How do you grip a protein surface that is crowded with charge? The site here, on the molybdate transport system regulatory protein from Marinilabiliales, is mostly helical, with lysines, aspartates and glutamates set among a few nonpolar side chains. Water already serves those charged groups well, so a binder has to repay whatever solvation it takes away.

The target sequence, which may be one domain of the protein: MTRPFNVTGSLEIYKGGECFLDTKRIALLKLIKDKGSINSASKELKMSYQQAWHYIKSMNELSPLPVIVKQRGGSNGGGTMVTRYGERIIREFEALVEKHDAFKDQVDESLWLCKF

Our starting binder, a nanobody of 125 residues: EVQLVESGGGVVQPGRSLRLSCAASGFSIRIFDMHWVRQAPGKGLEWIGNIYSSGYTNYNPSLKSLVTISRDDSTNTLYLQMNSLRAEDTAIYYCARSLDGGGRSILRNIGEVSWGKGTLVTVSS

A model of the two together, with the target as the first chain:
């Protein structure tokens, strides 16, 4: 392969010793926002429903405001809704990812090792 | 079901421009990070760039003067504009949705990415 070396890494946000946000958790939130269903989101992310629910419970417990709530539903069944606070968390985390990607690209261009 | 269908490929002469389209269904293109990746004959995958949900674009430095990524949220379609095509641009071009990171990291998580079937671009006299 002719690919140069590159710097890699991912962002995680912790509260104390517990992970609040990472790329997997944000992907889950985005899929729930798109699908309206934890079950559908978990299937697409290839994680168990139980694992998805654990992430949701953890994020809600660590967060000052709910990130996800049960949406009231009639005969069509209830759903799951990302709150306004949850949507802000997604936007804020993605803004950090954009900066982090730019930083990694900048490092790749400046490091002698990455120029090969 | 998530589907990505590329179109606009074909045979083009060197120096010409070409716009590829990627029609997405089963999800809202605005919500996710969308990527273009290509594979030249006998070569590995090469990341071209991505567009974030914010609309900000990020490109492979070696290609950024030659390509532009855009999307139309109303038609759920991703675009790749390529200019001044060269023989080395001959490749299968894929669009992709990443659930796990942006930028070049998509190449490490191939199995955690939704891929289109690809569209072949041949740059030939």
């Amino acid at each position: 392969m002719t690919r140069p070396f590159n710097v890699t890494g991912s962002l995680e946000i912790y509260k104390g010793g517990e992970c609040f946000l990472d790329t997997k958790r944000i992907a889950l939130l985005k899929l729930i926002k798109d699908k309206g269903s934890i079950n559908s989101a978990s299937k697409e992310l290839k994680m168990s429903y139980q694992q998805a629910w654990h992430y949701i419970k953890s994020m809600n417990e660590l967060s000052p405001l709910p990130v996800i709530v049960k949406q009231r539903g009639g005969s069509n069944g209830g759903g799951t809704m990302v709150t306004r606070y949850g949507e802000r968390i997604i936007r804020e985390f993605e803004a950090l990812v954009e900066k982090h990607d730019a930083f990694k690209d900048q490092v790749d261009e400046s490091l002698w090792l990455c120029k090969f | 079901e998530v589907q990505l269908v590329e179109s606009g490929g074909g045979v083009v002469q060197p120096g010409r421009s070409l716009r590829l389209s990627c029609a997405a269904s089963g999800f809202s293109i605005r919500i996710f990070d969308m990527h273009w990746v290509r594979q030249a004959p006998g070569k590995g995958l090469e990341w071209i760039g991505n567009i974030y949900s914010s609309g900000y674009t990020n490109y492979n430095p070696s290609l950024k003067s030659l390509v532009t990524i855009s999307r139309d949220d109303s038609t759920n379609t991703l675009y790749l504009q390529m200019n001044s095509l060269r023989a080395e641009d001959t490749a299968i071009y894929y669009c992709a949705r990443s659930l796990d990171g942006g930028g070049r990291s998509i190449l490490r998580n191939i199995g955690e990415v939704s891929w289109g079937k690809g569209t072949l671009v041949t740059v030939s006299s």

All structures and binding effects here are computed, and none is measured. Residues are numbered sequentially along each chain, without an antibody numbering scheme. Each step makes one or more swaps in the current lead, the best design so far, and is judged against it.

Say we engineer Gly26 to Asn and Arg97 to Phe into the binder. Gain, loss, or no real change in binding?

Prediction: A large loss. In the starting design, the backbone of Gly26 in CDR1 hydrogen-bonds to target Lys35, and Arg97 in CDR3 forms a salt bridge with target Glu44. The variant cannot be placed reliably on the target, so we have no new contacts to read. Phenylalanine cannot make a salt bridge, and asparagine may resist a backbone shape that glycine allows, but either swap could be responsible. We keep the starting design.

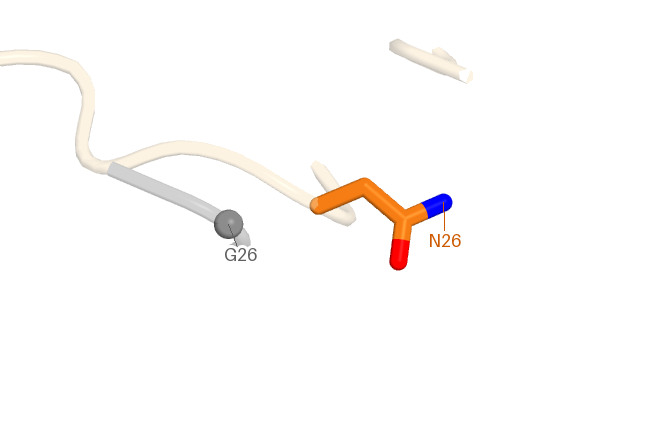
Gly26 to Asn, with no target residue near enough to draw; close-ups show the old side chain in gray, the new one in orange and any target residues in blue. In every panel, a dashed line is a polar contact in that particular model; the discussion ignores those that don't recur across predictions.

Is complex formation with the target favoured or disfavoured by Tyr52 to Ala together with Arg108 to Glu?

Prediction: Strongly disfavoured. Tyr52 in CDR2 lies against target Glu98 and hydrogen-bonds to target Asp101, while Arg108 in CDR3 hydrogen-bonds to target Thr8. Again the variant yields no trustworthy complex. Alanine gives up both ring and hydroxyl, and glutamate brings negative charge toward an acid-rich site. Both are plausible costs, and neither swap is kept.

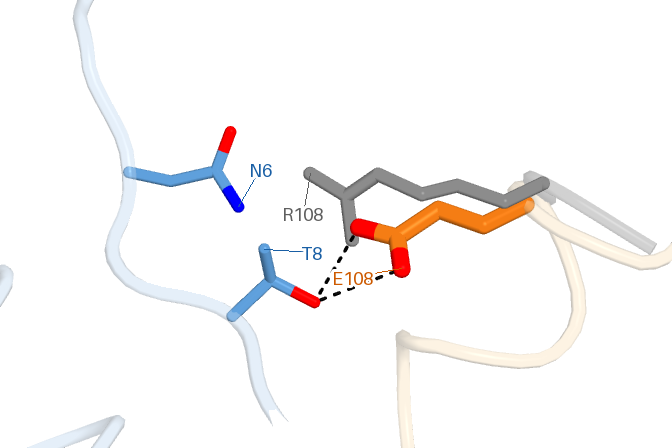
Arg108 to Glu, with target Asn6 and Thr8.

How would you describe the impact of Ser28 to Thr on binding?

Prediction: Positive, most likely. Serine at this CDR1 position hydrogen-bonds to target Asp34 through both backbone and side chain, and threonine does the same. Elsewhere, binder Arg104 loses its salt bridge with target Asp105, so the contacts do not explain the gain. Perhaps the branched side chain steadies the loop while keeping the hydroxyl. Thr28 enters the current lead.

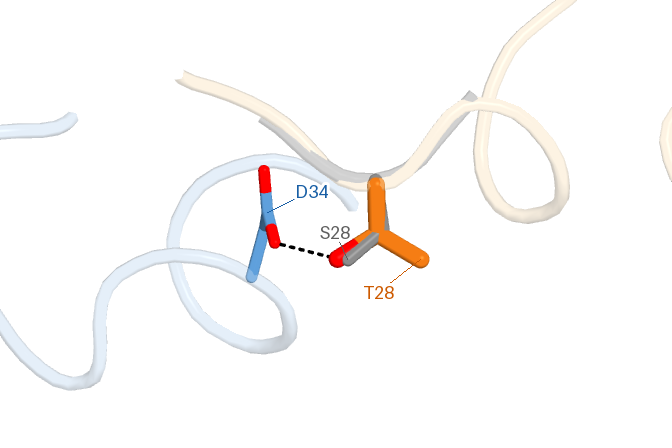
Ser28 to Thr, with target Asp34.

How would Leu99 to Ala change the binder's engagement with the target?

Prediction: It weakens engagement. Leu99 in CDR3 nestles against target Leu31 and Leu45. Alanine instead touches target Ala27 and makes a backbone hydrogen bond to target Lys30. A methyl group probably covers too little of this nonpolar patch to replace a leucine, and Leu99 stays.

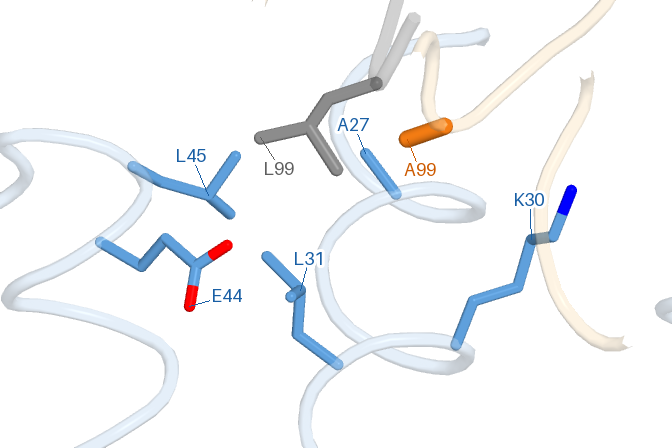
Leu99 to Ala, with target Ala27, Lys30, Leu31, Glu44 and Leu45.

Can you tell me how binding shifts, if at all, with Tyr56 to Trp?

Prediction: It doesn't shift appreciably. Either ring at this CDR2 position rests on target Glu98, so the larger one seems to add little. Binder Asn58 gains a hydrogen bond to target Asp105, while binder Asp33 loses the salt bridge to target Lys30 that it has in the current lead. We keep Tyr56.

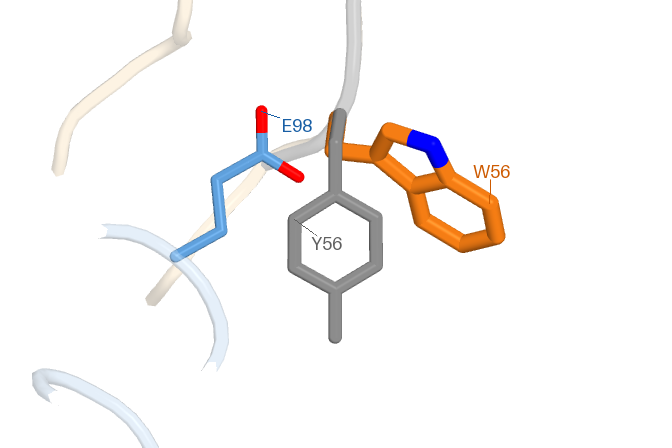
Tyr56 to Trp, with target Glu98.

Say we build in Asp33 to Glu and Tyr52 to Pro. Gain, loss, or no real change in binding?

Prediction: A large loss. Asp33 in CDR1 pairs with target Lys30, though it also sits near the like charge of target Glu94, and binder Tyr52 engages target Glu98 and Asp101. Neither replacement holds a lasting contact. Binder Ser54 and Tyr56 also let go of target Glu98, although binder Asp100 gains contact with target Thr23.

Proline restricts the backbone and may distort CDR2, which would explain why its neighbours are affected. Both steps that remove Tyr52 fare badly, but each includes another swap, so the case against removing it is circumstantial. The current lead stands.

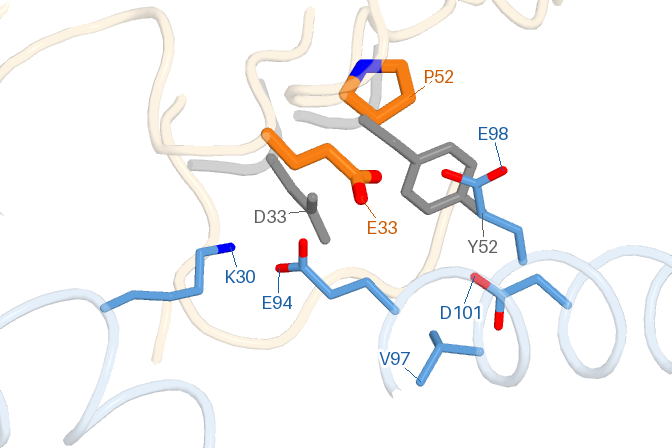
Tyr52 to Pro and Asp33 to Glu, with target Lys30, Glu94, Val97, Glu98 and Asp101.

Is complex formation favoured or disfavoured by Arg108 to His?

Prediction: Neither; formation is essentially unaffected. In the current lead, Arg108 leans on target Thr8, and histidine does likewise, which suggests that this contact does not need arginine. The bridge from binder Asp33 to target Lys30 again disappears with no evident net cost. Arg108 stays.

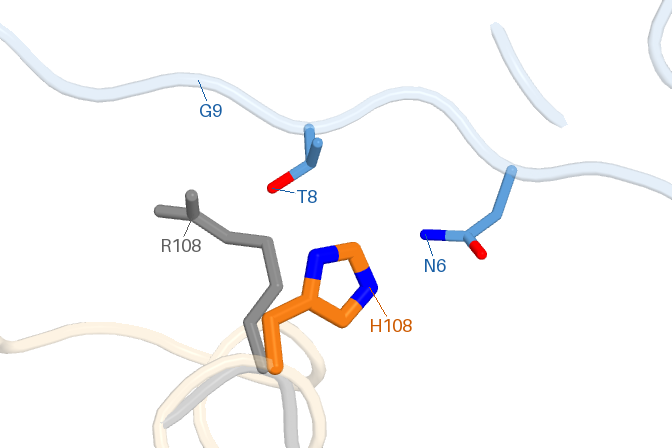
Arg108 to His, with target Asn6, Thr8 and Gly9.

How would you describe the impact on binding of Arg30 to Ser combined with Gly103 to Asn?

Prediction: Positive, most likely. Arg30 in CDR1 holds a positive charge near target Lys33, whereas serine makes no persistent contact. Gly103 in CDR3 only grazes target Asp101, whereas asparagine settles against it, adds a backbone hydrogen bond with it, and hydrogen-bonds to target Asp105.

One swap plausibly relieves repulsion, and the other offers a hydrogen-bond donor to an acidic stretch of helix. We cannot divide the credit, and both pass into the current lead.

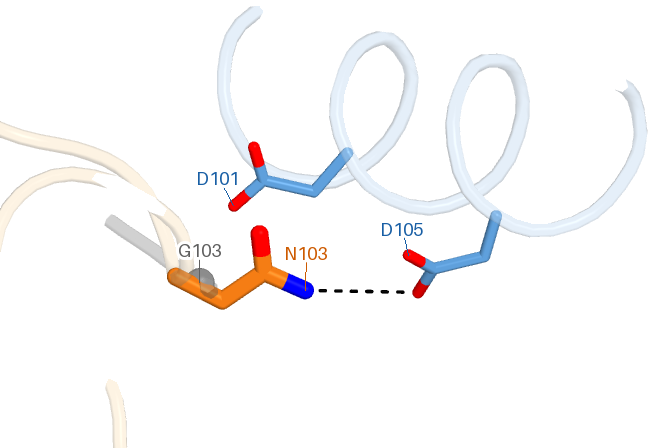
Gly103 to Asn, with target Asp101 and Asp105.

How would Ser54 to Arg change the binder's engagement with the target?

Prediction: It leaves engagement about the same. Ser54 in CDR2 hydrogen-bonds to target Glu98. Arginine makes a salt bridge there and lies along target Ala95 and Glu98. That looks richer, but the cost of desolvating the charges and ordering a long side chain may cancel the benefit. We keep Ser54.

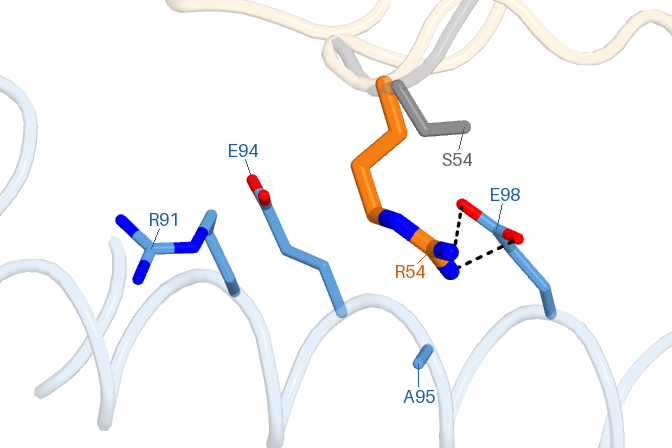
Ser54 to Arg, with target Arg91, Glu94, Ala95 and Glu98.

Can you tell me how binding shifts, if at all, with Asp100 to Val?

Prediction: It shifts upward. Asp100 in CDR3 sits against target Thr23, while valine reaches target Ile26 and Ala27 as well. The surrounding contacts adjust too. Binder Leu99 trades target Leu45 for Ala27 and gains a backbone hydrogen bond to target Lys30, and the backbone of binder Gly102 bonds to target Asp101.

The likely lesson is that this largely nonpolar spot suits a small branched hydrocarbon better than a carboxylate, which is costly to pull out of water. Val100 joins the current lead.

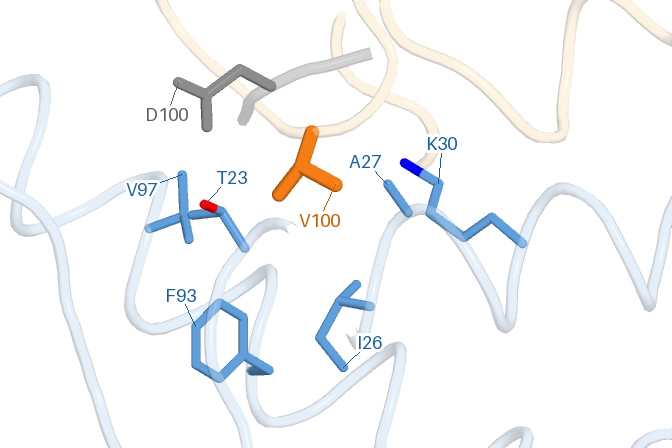
Asp100 to Val, with the old binder laid onto the new pose, beside target Thr23, Ile26, Ala27, Lys30, Phe93 and Val97.

Say we engineer Phe27 to Tyr into the binder. Gain, loss, or no real change in binding?

Prediction: No real change. Either ring at this CDR1 position only brushes target Asp34, and the added hydroxyl apparently finds no useful partner. Phe27 stays.

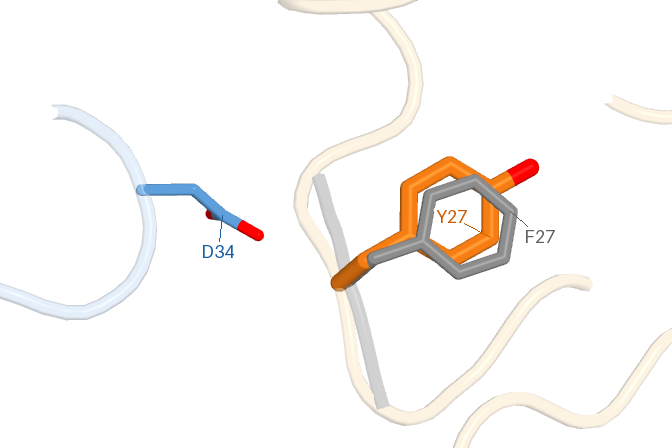
Phe27 to Tyr, with target Asp34.

Is complex formation favoured or disfavoured by Asn58 to Ser?

Prediction: Neither, to any real degree. Asn58 in CDR2 is only just within reach of target Asp105, and the shorter serine has no regular contact. There is probably little to lose at this edge of the interface, and the current lead is unchanged.

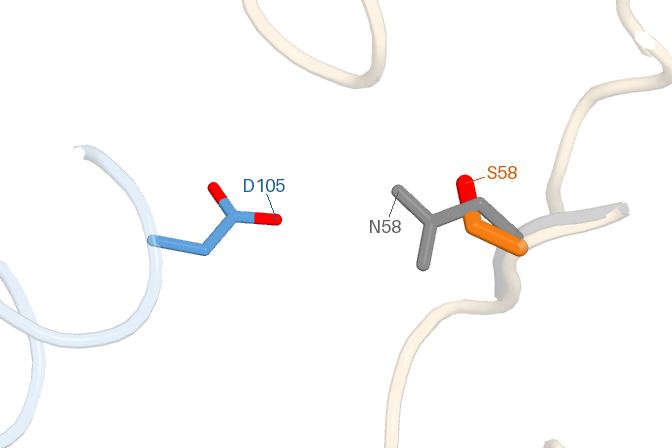
Asn58 to Ser, with target Asp105.

How would you describe the impact of Phe32 to Glu on binding?

Prediction: Strongly negative, most likely. Phe32 in CDR1 presses against target Lys30, Leu31 and Asp34, and with glutamate no dependable bound arrangement emerges. Because this swap comes alone, we can assign the effect to position 32. It presumably both removes a broad nonpolar face and puts a negative charge near target Asp34. We keep Phe32.

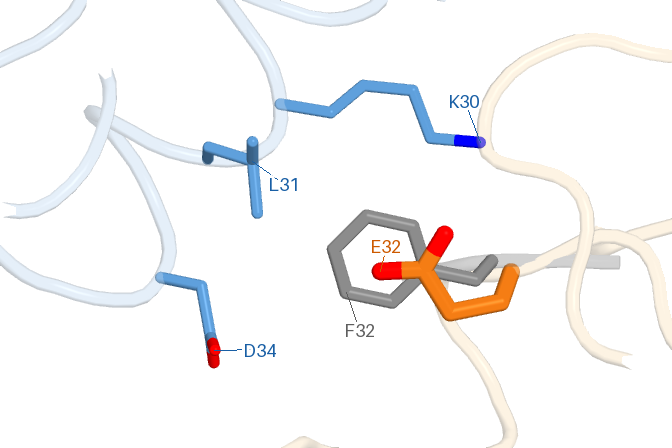
Phe32 to Glu, with target Lys30, Leu31 and Asp34.

How would Leu99 to Asp together with Asn103 to Phe change the binder's engagement?

Prediction: It weakens engagement greatly. Binder Leu99 contacts target Ala27 and Leu31 and makes a backbone bond to target Lys30, whereas aspartate touches only target Leu45. Binder Phe103 keeps a backbone bond with target Asp101 and lies against that residue and Asp105, but lacks asparagine's hydrogen bond to the latter.

Elsewhere, binder Ile31, Phe32 and Val100 lose touch with target Lys33, Asp34 and Ile26, respectively. Binder Arg104 now meets target Lys104 and bonds to its backbone, bringing like charges together. A carboxylate on the nonpolar patch is a reasonable suspect, though the phenylalanine may contribute. Neither swap is kept.

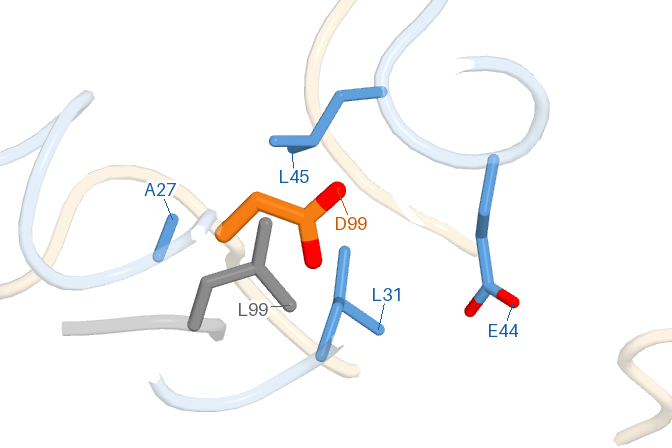
Leu99 to Asp, with target Ala27, Leu31, Glu44 and Leu45.

Can you tell me how binding shifts, if at all, with Phe32 to Met plus Leu99 to Asp?

Prediction: It shifts far downward. Of the ring's target partners, Lys30, Leu31 and Asp34, methionine retains only Leu31. Binder Asp99 again exchanges leucine's contacts for target Leu45, and the whole nanobody moves. Binder Ile31 stops resting on target Lys30 and Lys33, and binder Val100 leaves target Ile26.

New contacts from binder Val2, Ser53 and Asn58 to target Glu44, Glu94 and Asp105, respectively, evidently do not compensate. Both swaps alter the cover over target Leu31, which may be what unsettles the complex, but neither is tested alone. The current lead stands.

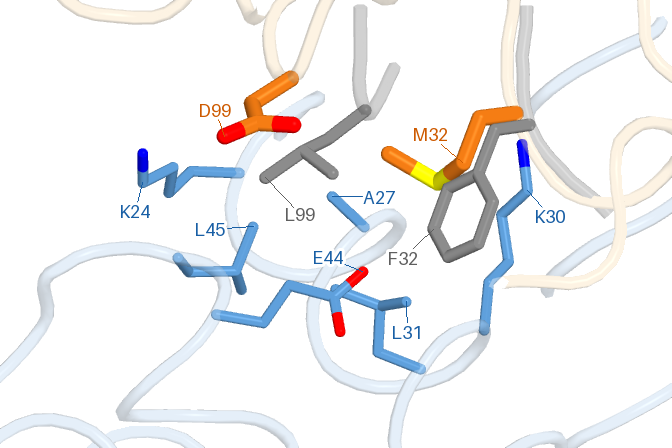
Leu99 to Asp and Phe32 to Met, with the old binder laid onto the new pose, beside target Lys24, Ala27, Lys30, Leu31, Glu44 and Leu45.

The best design overall carries Ser28 to Thr, Arg30 to Ser, Asp100 to Val and Gly103 to Asn. It is predicted to bind far better than the start, and its interface is modelled with confidence.

Its sequence: EVQLVESGGGVVQPGRSLRLSCAASGFTISIFDMHWVRQAPGKGLEWIGNIYSSGYTNYNPSLKSLVTISRDDSTNTLYLQMNSLRAEDTAIYYCARSLVGGNRSILRNIGEVSWGKGTLVTVSS

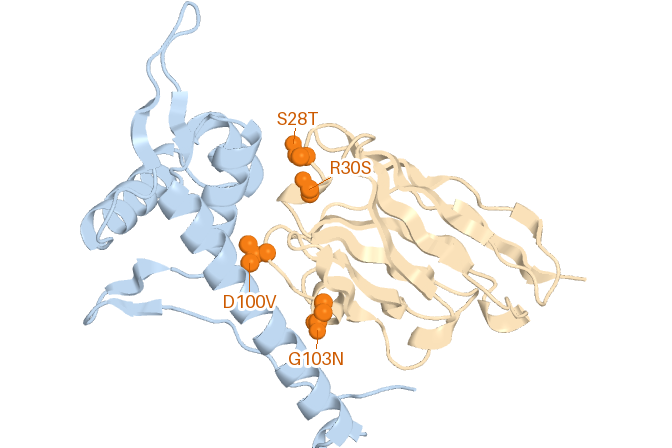
The whole final complex, with the target in pale blue, the binder in pale orange and the side chains that differ from the start as orange spheres.

So what does this target want from a binder? The predictions favour nonpolar cover for the target helix running from Thr23 to Asp34. The binder supplies it with Ile31, an aromatic ring at 32, a full-sized leucine at 99 and a small branched hydrophobe at 100.

Around that core, they favour neutral hydrogen-bonding side chains facing the target's acids. Binder Thr28 meets target Asp34, binder Tyr52, Ser54 and Tyr56 gather at target Glu98, and binder Asn103 spans target Asp101 and Asp105. Asn103 is supported only in company with a small, uncharged residue at binder position 30. Tyr52 looks worth preserving, as does the bridge from binder Arg97 to target Glu44, though that evidence also comes from paired swaps.

The swaps tried at binder positions 27, 54, 56, 58 and 108 make little predicted difference, even when one adds a salt bridge. What the predictions discourage is acid at binder positions 32 and 100, and probably at 99, along with trimming Leu99 to alanine. Proline at 52 and a positive charge beside target Lys33 also deserve caution.